# Antibody Fv mutations at the surface of TfoX

Target, DNA transformation protein TfoX from Verrucomicrobiota: MPKPNEFVSHLLDLLRPLGDVRARAMFGGWGFYHAEKMFALVAFETFFVKADEASRTEFESLGLEPFTYEASGGKRAVMAYFTVPSDALESSPMLCDWARKGIEAAARAADGKRKAKPATRKPRHSRI

Starting Fv: VH: EVQLVESGGGLVQPGGSLRLSCAASGFISGGREMHWVRQAPGKGLEWVASINTYNGKTYYADSVKGRFTISADTSKNTAYLQMNSLRAEDTAVYYCARTLSYGILAYWGQGTLVTVSS VL: DIQMTQSPSSLSASVGDRVTITCRASQSISNYLAWYQQKPGKAPKLLIYSASTLQSGVPSRFSGSRSGTDFTLTISSLQPEDFATYYCQQGELFILTFGQGTKVEIK

Here is the predicted structure of the unmutated complex.
Amino acid sequence: MPKPNEFVSHLLDLLRPLGDVRARAMFGGWGFYHAEKMFALVAFETFFVKADEASRTEFESLGLEPFTYEASGGKRAVMAYFTVPSDALESSPMLCDWARKGIEAAARAADGKRKAKPATRKPRHSRI
Amino acid sequence: EVQLVESGGGLVQPGGSLRLSCAASGFISGGREMHWVRQAPGKGLEWVASINTYNGKTYYADSVKGRFTISADTSKNTAYLQMNSLRAEDTAVYYCARTLSYGILAYWGQGTLVTVSS
Amino acid sequence: DIQMTQSPSSLSASVGDRVTITCRASQSISNYLAWYQQKPGKAPKLLIYSASTLQSGVPSRFSGSRSGTDFTLTISSLQPEDFATYYCQQGELFILTFGQGTKVEIK
Repeated sequence: MPKPNEFVSHLLDLLRPLGDVRARAMFGGWGFYHAEKMFALVAFETFFVKADEASRTEFESLGLEPFTYEASGGKRAVMAYFTVPSDALESSPMLCDWARKGIEAAARAADGKRKAKPATRKPRHSRI
Repeated sequence: EVQLVESGGGLVQPGGSLRLSCAASGFISGGREMHWVRQAPGKGLEWVASINTYNGKTYYADSVKGRFTISADTSKNTAYLQMNSLRAEDTAVYYCARTLSYGILAYWGQGTLVTVSS
Repeated sequence: DIQMTQSPSSLSASVGDRVTITCRASQSISNYLAWYQQKPGKAPKLLIYSASTLQSGVPSRFSGSRSGTDFTLTISSLQPEDFATYYCQQGELFILTFGQGTKVEIK
């Protein structure tokens, strides 16, 4: 298994108070899991936290930006995973607060799948 | 208190070069997409170029491909536009802009004027 | 590339009028459309993003809507400070495009 790089190890250290946080290597990055649900990801040395309709406005009102990549045809593909404020990356209490928002969003998404939500494009948890 | 400040505009002869800078400050996280948009006198907005600071990928309007190069120095929160082989039709106010999400240019600088005239 | 066809190119209206500006995309852009206001000598200002969401600090008389590839900016009761040029812009592609602009003049 590939070892976490220095950035991912730093994040795992800061997130330790949450308990049950695991990082899994993915193509192009790392997935962060709590209770077997992906709540965050790392791509290009940047940490992104899952958001949904309930939490999105909080991220957007602060000018935090979603993970975006180029899909076929030059199309913008946007995942519902947002950056955190830069100072949270140096503070275990702050990072855990932001991570909890992702954990809650992941939990809500699991509830929505049990209720057979209408088809929408969702990020693939195994890819970045 | 977020700011984008352009600099480097001026008068240049056709065939000349200029380098524009866009310094970003006051954002609570680093910029991801930095864009240049220009406006010729009395004309509409024309998107010119962008850079994705995650992976360094760049995009250009056809009118500037091969002549302009966008780059970024993330340690300085600064984007650059190197403009070579300038033509009279490149005369415009050049704005830098930063996305919020979904390709939306939520933050704009004040603009810097580039005049290409003999 | 995606062409954005904006109409009308200009209009004149009185204070209090309802003003409607339209923008048509040459292909689907989902909700990746923004509306900007630009006053002479100033940078553009974001009014509406995601087709219908008002940017913070924008008066509620501004609204946006979508029907397929047709997008509409509405000013429900035109005010003197709304004299400006308005642009639509698609963000579906990484290569962005703007509409040609609509100049709104107060009678």

The site combined hydrophobic patches around Leu62/Pro85 and Phe44/Phe48, the acidic residues Glu60, Glu65 and Glu70, and a strand carrying Lys75 and Arg76. Binder residues are marked HC (heavy chain) or LC (light chain) and numbered sequentially along each chain; unmarked residues belong to the target. All structures came from modelling, and their effects on binding were predicted rather than measured.

## HC N52H and LC Y32F/L93S

HC N52H with LC Y32F/L93S scored far below the starting design, the first baseline. LC Leu93 had rested against Lys75, LC Tyr32 had grazed Arg76 and Val78, and HC Asn52 had lacked a stable partner. The mutant could not be placed reliably, leaving the cause unresolved.

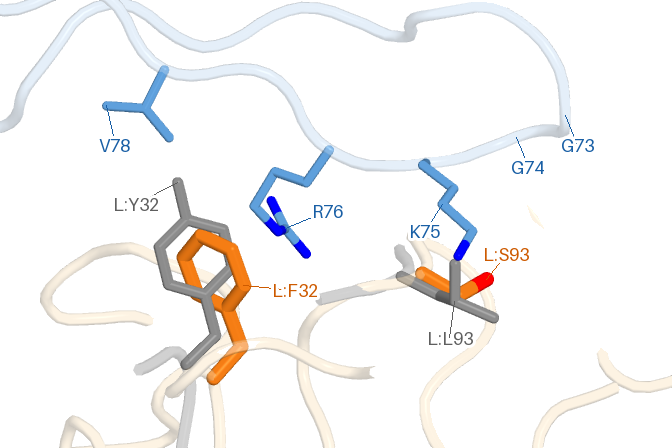
LC L93S/Y32F near Lys75, Arg76 and Val78, with old side chains gray, new ones orange and target residues blue. The close-ups each come from a single predicted structure, whose polar contacts are dashed; the text follows the consensus of the predictions, so the two can differ.

## HC E33L/L100N and LC L93F

HC E33L/L100N with LC L93F scored far below the baseline. Leucine could not reproduce the salt bridge from HC Glu33 to Arg76, a plausible cost. However, no dependable binding mode emerged, and the other mutations may have contributed.

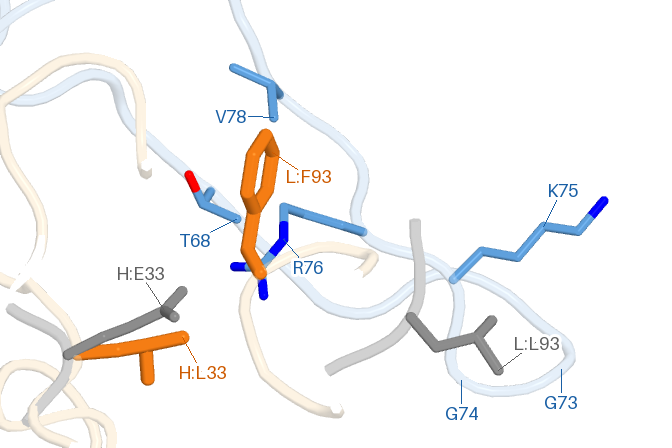
LC L93F and HC E33L near Lys75 and Arg76, overlaid on the earlier pose.

## HC N52H/S101G

HC N52H/S101G scored above the baseline and replaced it. HC His52, like the asparagine, made no lasting contact. HC Ser101 had packed against Pro66, whereas glycine only brushed it and Glu65. LC Tyr49 gained a hydrogen bond to Glu60, so the smaller residue may have let the interface settle differently.

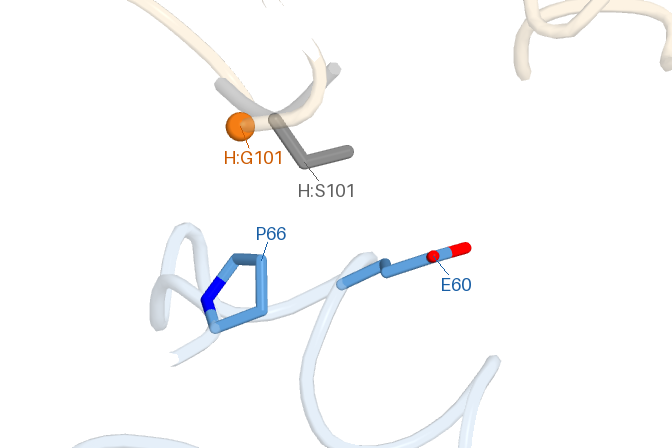
HC S101G beside Glu60 and Pro66.

## HC G31N and LC L96D

Pairing HC G31N with LC L96D gave a score far below the baseline. Their faint contacts, with Glu65 and Arg76 respectively, disappeared. Despite gains elsewhere, HC Arg32 lost its Phe48 packing and its backbone hydrogen bond to Glu65. Glycine allows unusual backbone shapes and may have helped position that neighbor.

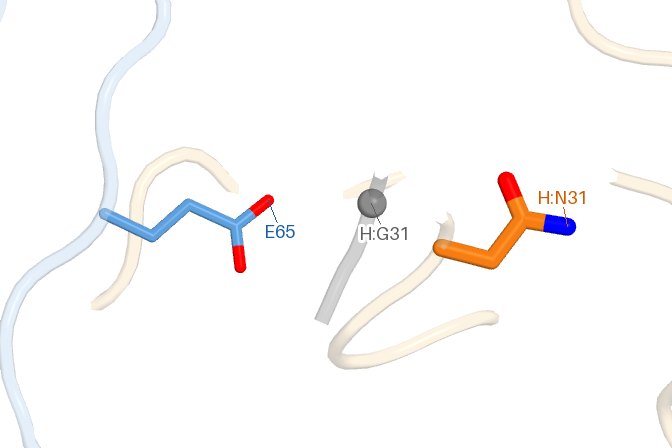
HC G31N beside Glu65.

## HC L100M and LC Q55R/E92L

HC L100M with LC Q55R/E92L scored above the baseline, and all three mutations were kept. HC Met100 packed against Glu60, which leucine had only skimmed. LC Leu92 preserved the main-chain bond to Arg76 and added Lys75 packing, plausibly using the lysine's hydrocarbon stem. LC Tyr32 gained Arg76 packing, while LC Arg55 found no stable partner.

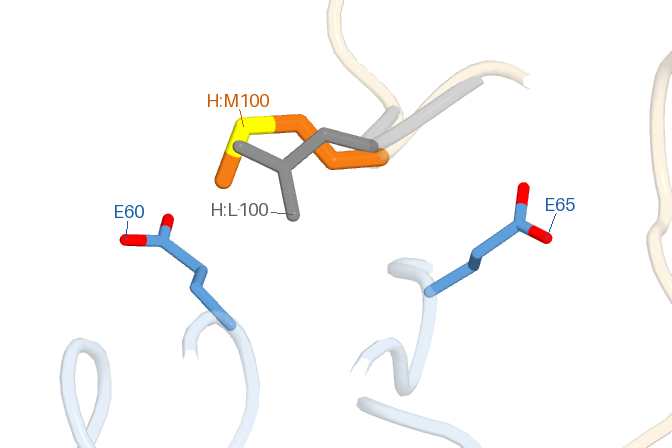
HC L100M near Glu60 and Glu65.

## HC G30R and LC L93S/L96D

HC G30R with LC L93S/L96D scored above the baseline and was carried forward. LC Ser93 traded Lys75 packing for a backbone hydrogen bond to Arg76, and LC Asp96 turned a glancing Arg76 contact into a salt bridge. LC Gln27 gained a hydrogen bond to Lys75, while HC Arg30 stayed peripheral. Both LC mutations had appeared in much poorer mutants, so any benefit may have depended on context.

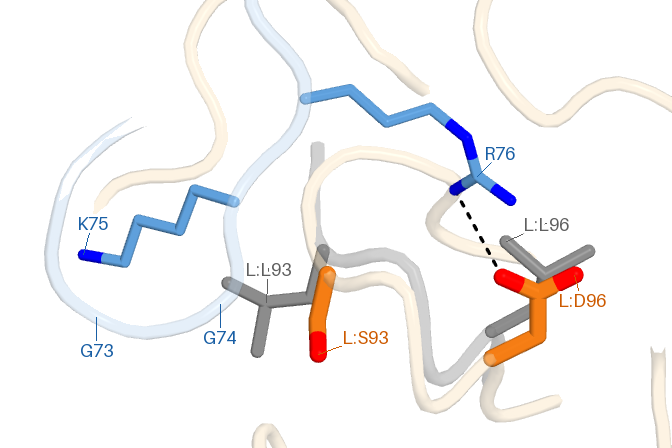
LC L93S/L96D near Gly74, Lys75 and Arg76.

## HC I28F/Y59L/R98L

The HC I28F/Y59L/R98L mutant scored far below the baseline. HC Ile28 had nestled against Leu62, Leu64 and Pro85. The leucines removed groups that had bonded HC Tyr59 to Glu70, and HC Arg98 to Gly63 and Glu65. Any of these changes could have mattered, but the mutant's placement was too uncertain to tell.

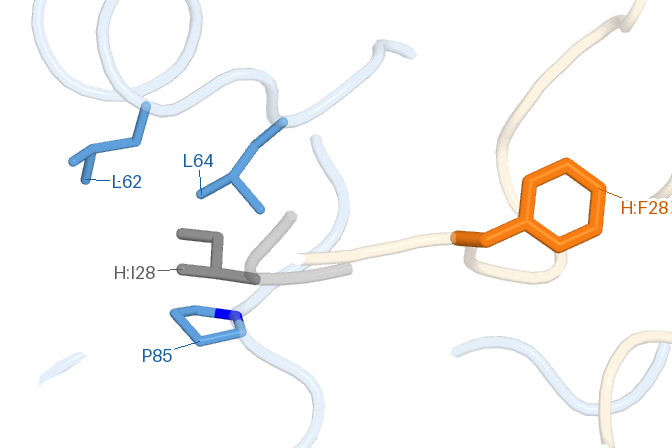
HC I28F near Leu62, Leu64 and Pro85, overlaid on the earlier pose.

## HC I28T/G31N

HC I28T/G31N scored far below the baseline. HC Thr28 kept the main-chain bond to Ser86 and bonded to the Leu62 backbone, but lost isoleucine's hydrophobic packing, probably a poor exchange. HC Asn31 made no stable contact, and HC Arg32 again lost its backbone bond to Glu65.

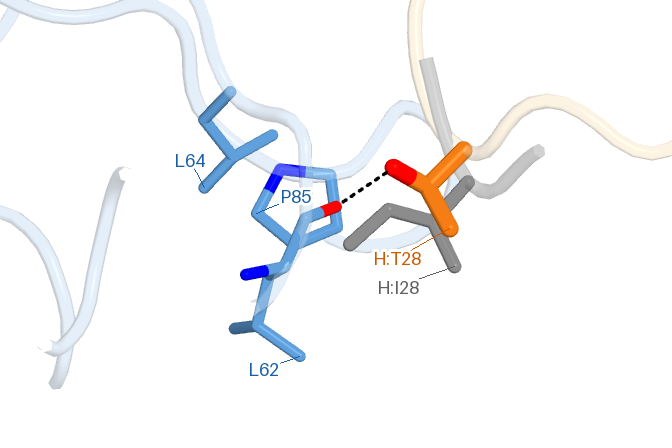
HC I28T beside Leu62, Leu64 and Pro85.

## HC G31N and LC S30E

Combining HC G31N with LC S30E put the score below the baseline. HC Asn31 lost glycine's light touch on Glu65, and the HC Arg32 backbone bond disappeared again. LC position 30 had no stable contact before or after, although nearby LC Gln27 lost its bond to Lys75.

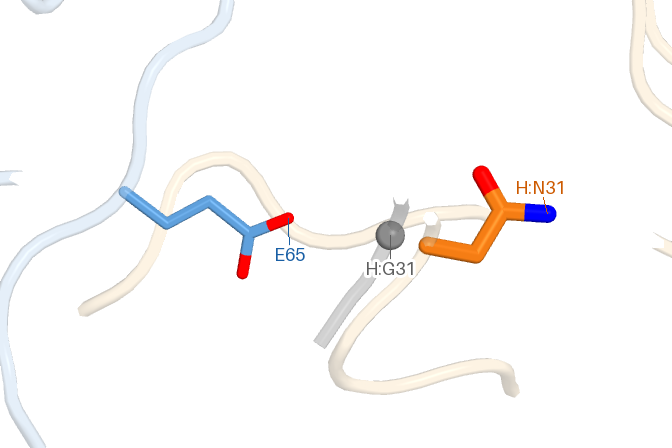
HC G31N near Glu65.

## HC I28T/G31N and LC Y32F

HC I28T/G31N with LC Y32F scored far below the baseline. LC Phe32 lay against Val78 just as tyrosine had. The losses of HC Ile28 packing and the HC Arg32 backbone bond recurred, and the HC pair had already produced a large drop without LC Y32F.

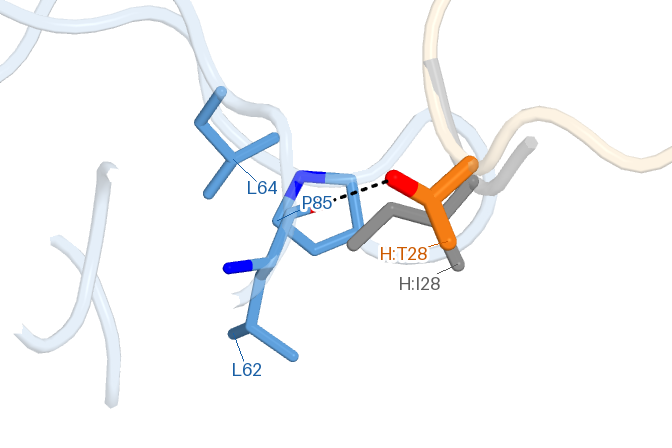
HC I28T near Leu62, Leu64 and Pro85.

## LC Y32F/Y49L/L92V

LC Y32F/Y49L/L92V scored far below the baseline. Leucine could not supply the hydrogen bond from framework residue LC Tyr49 to Glu60. The shorter LC Val92 retained the main-chain bond to Arg76 but lost Lys75 packing. LC Phe32 lost Val78 this time, suggesting that its position depended on its surroundings.

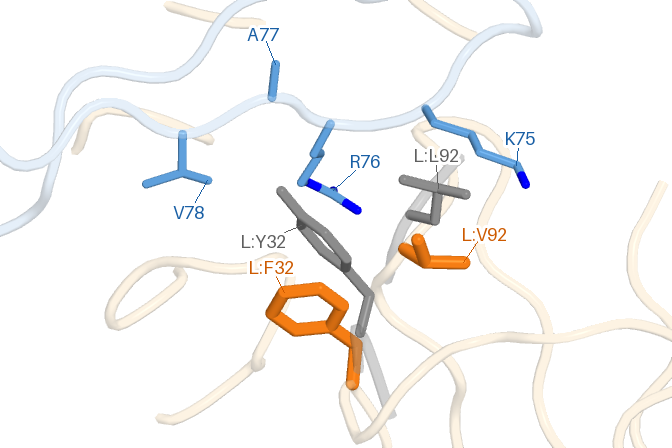
LC L92V/Y32F near Lys75, Arg76 and Val78.

## HC I28T/E33Q and LC F94L

With HC I28T/E33Q and LC F94L, the score fell far below the baseline. The mutations altered the HC Ile28 hydrophobic contact, neutralized HC Glu33 opposite Arg76, and removed the LC Phe94 ring from the strand. Without a trustworthy model of the complex, their effects remained unclear.

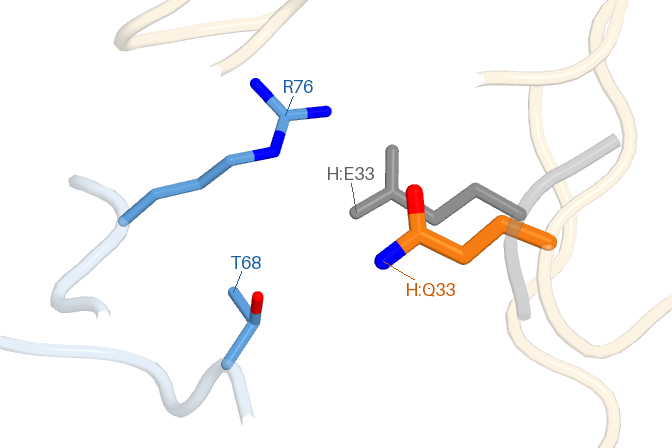
HC E33Q near Thr68 and Arg76, overlaid on the earlier pose.

## HC I28T/S29I

HC I28T/S29I scored far below the baseline. Neither new residue held a contact, so both the hydrophobic packing and the Ser86 bond of HC Ile28 vanished. HC Arg32 exchanged its backbone bond to Glu65 for a salt bridge, and LC Tyr49 lost Glu60. Threonine had kept the Ser86 bond in other mutants, suggesting that bulkier HC Ile29 helped displace the loop.

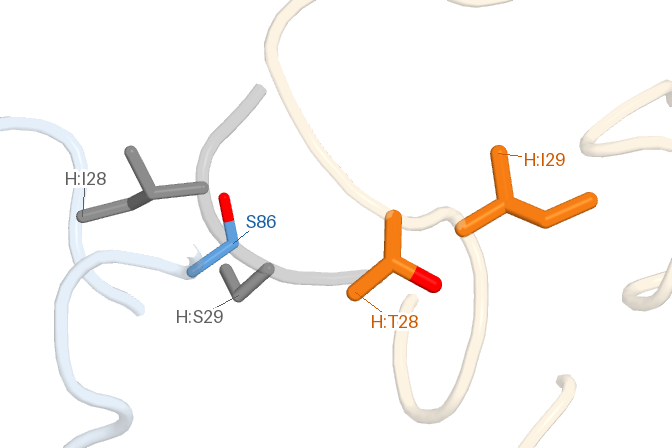
HC I28T/S29I near Ser86, with the old binder overlaid on the new pose.

## HC N55D and LC F94L/D96S

HC N55D with LC F94L/D96S scored about level with the baseline, which was retained. HC Asp55 still packed against Phe44. LC Leu94 lost Lys75 but kept phenylalanine's other contacts, including the main-chain bond to Gly74. LC Ser96 gave up the Arg76 salt bridge, which appeared dispensable here, perhaps because HC Glu33 also paired with that arginine.

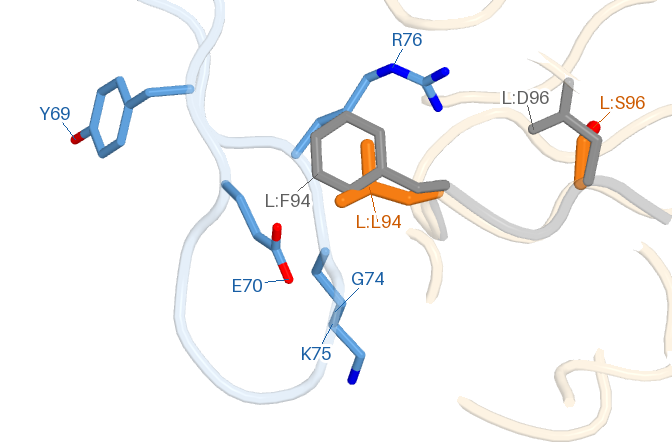
LC F94L/D96S near Glu70, Gly74, Lys75 and Arg76.

## HC M100L/Y102K

The HC M100L/Y102K mutant scored below the baseline. HC Lys102 retained Val78 packing but lost tyrosine's Pro66 contact and Glu60 hydrogen bond. HC Leu100 packed against Glu60, which methionine only grazed in this baseline. Losing the tyrosine therefore seemed the likelier cost, although it was not tested alone.

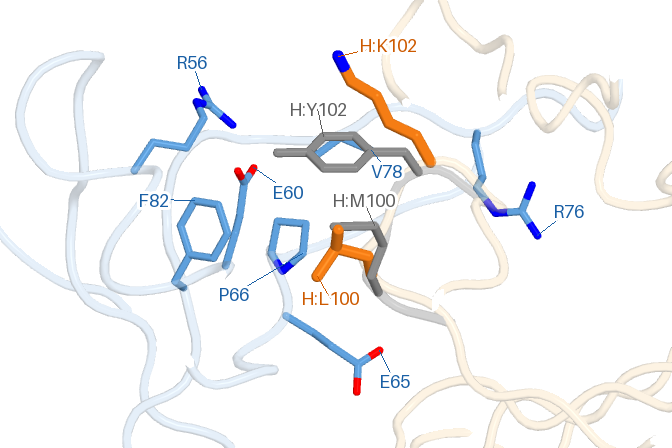
HC Y102K/M100L near Glu60, Pro66 and Val78.

## HC K57N/Y59K and LC Q27D

HC K57N/Y59K with LC Q27D scored far below the baseline. The Glu70 salt bridge moved from HC position 57 to 59, replacing tyrosine's hydrogen bond, and LC Asp27 lost Lys75. HC Ile28 also lost Leu64, Pro85 and Ser86, suggesting a broader shift that new salt bridges elsewhere did not offset.

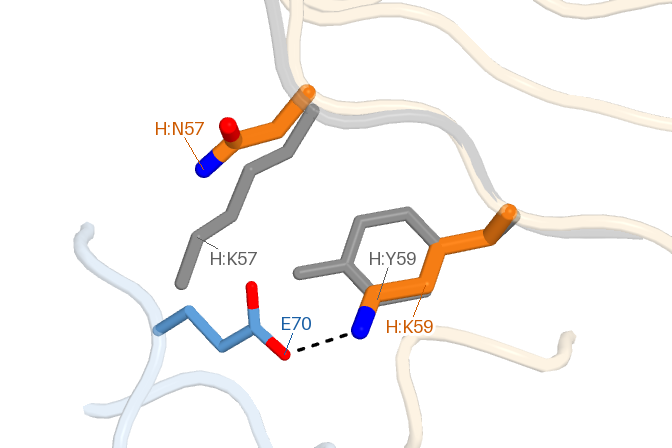
HC Y59K/K57N near Glu70, with the old binder overlaid on the new pose.

## HC I28F/S29Y/R98N

HC I28F/S29Y/R98N scored far below the baseline. HC Phe28 left the hydrophobic patch and merely brushed Val84 and Ser86, while HC Tyr29 found no stable partner. HC Asn98 lost arginine's bonds to Gly63 and Glu65. HC Arg32 picked up both partners but lost its own backbone bond. The aromatic rings may have been too bulky for this loop.

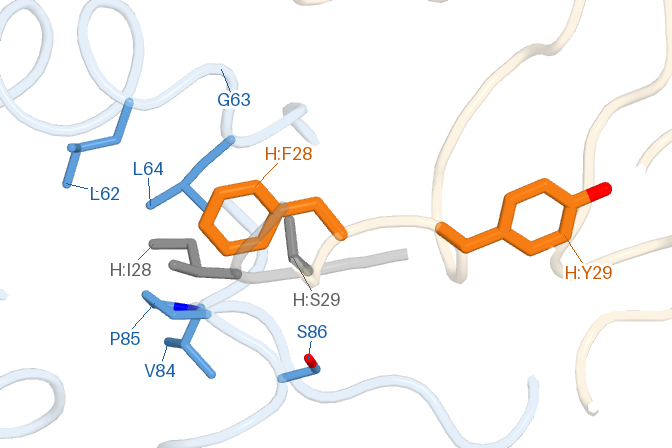
HC I28F/S29Y near Leu62, Pro85 and Ser86, with the old binder overlaid on the new pose.

## The resulting design

The best design combined HC G30R/N52H/L100M/S101G with LC Q55R/E92L/L93S/L96D. It scored far above the start, with a confidently predicted interface.

Its sequence: VH: EVQLVESGGGLVQPGGSLRLSCAASGFISRGREMHWVRQAPGKGLEWVASIHTYNGKTYYADSVKGRFTISADTSKNTAYLQMNSLRAEDTAVYYCARTMGYGILAYWGQGTLVTVSS VL: DIQMTQSPSSLSASVGDRVTITCRASQSISNYLAWYQQKPGKAPKLLIYSASTLRSGVPSRFSGSRSGTDFTLTISSLQPEDFATYYCQQGLSFIDTFGQGTKVEIK

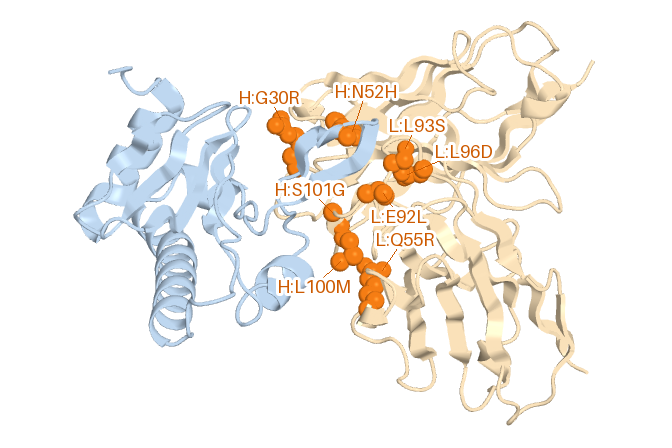
The whole complex, with the target pale blue, the binder pale orange and side chains changed from the start as orange spheres.

## What the predictions favored

On the heavy chain, the predictions favored a medium-sized aliphatic residue, HC Ile28, against Leu62, Leu64 and Pro85. They also favored HC Gly31 beside the HC Arg32 backbone bond to Glu65. Complementary charges paired HC Arg98 with Glu65, HC Lys57 with Glu70 and HC Glu33 with Arg76. Tyrosines supplied hydrogen bonds, from HC Tyr59 to Glu70 and from HC Tyr102 and LC Tyr49 to Glu60.

Along the Gly74–Arg76 strand, the favored arrangement used backbone bonds from LC residues 91–94, with LC Leu92 against Lys75. A smaller hydrophobic residue at LC 94 and a neutral one at LC 96 were tolerated together in one mutant.

Because mutations were always combined, individual preferences remained inferences. The predictions argued against threonine or phenylalanine at HC 28, bulk at HC 29, asparagine at HC 31, and removing the charges at HC 33, 57 or 98. New salt bridges did not rescue mutants that loosened the first heavy-chain loop from its hydrophobic patch.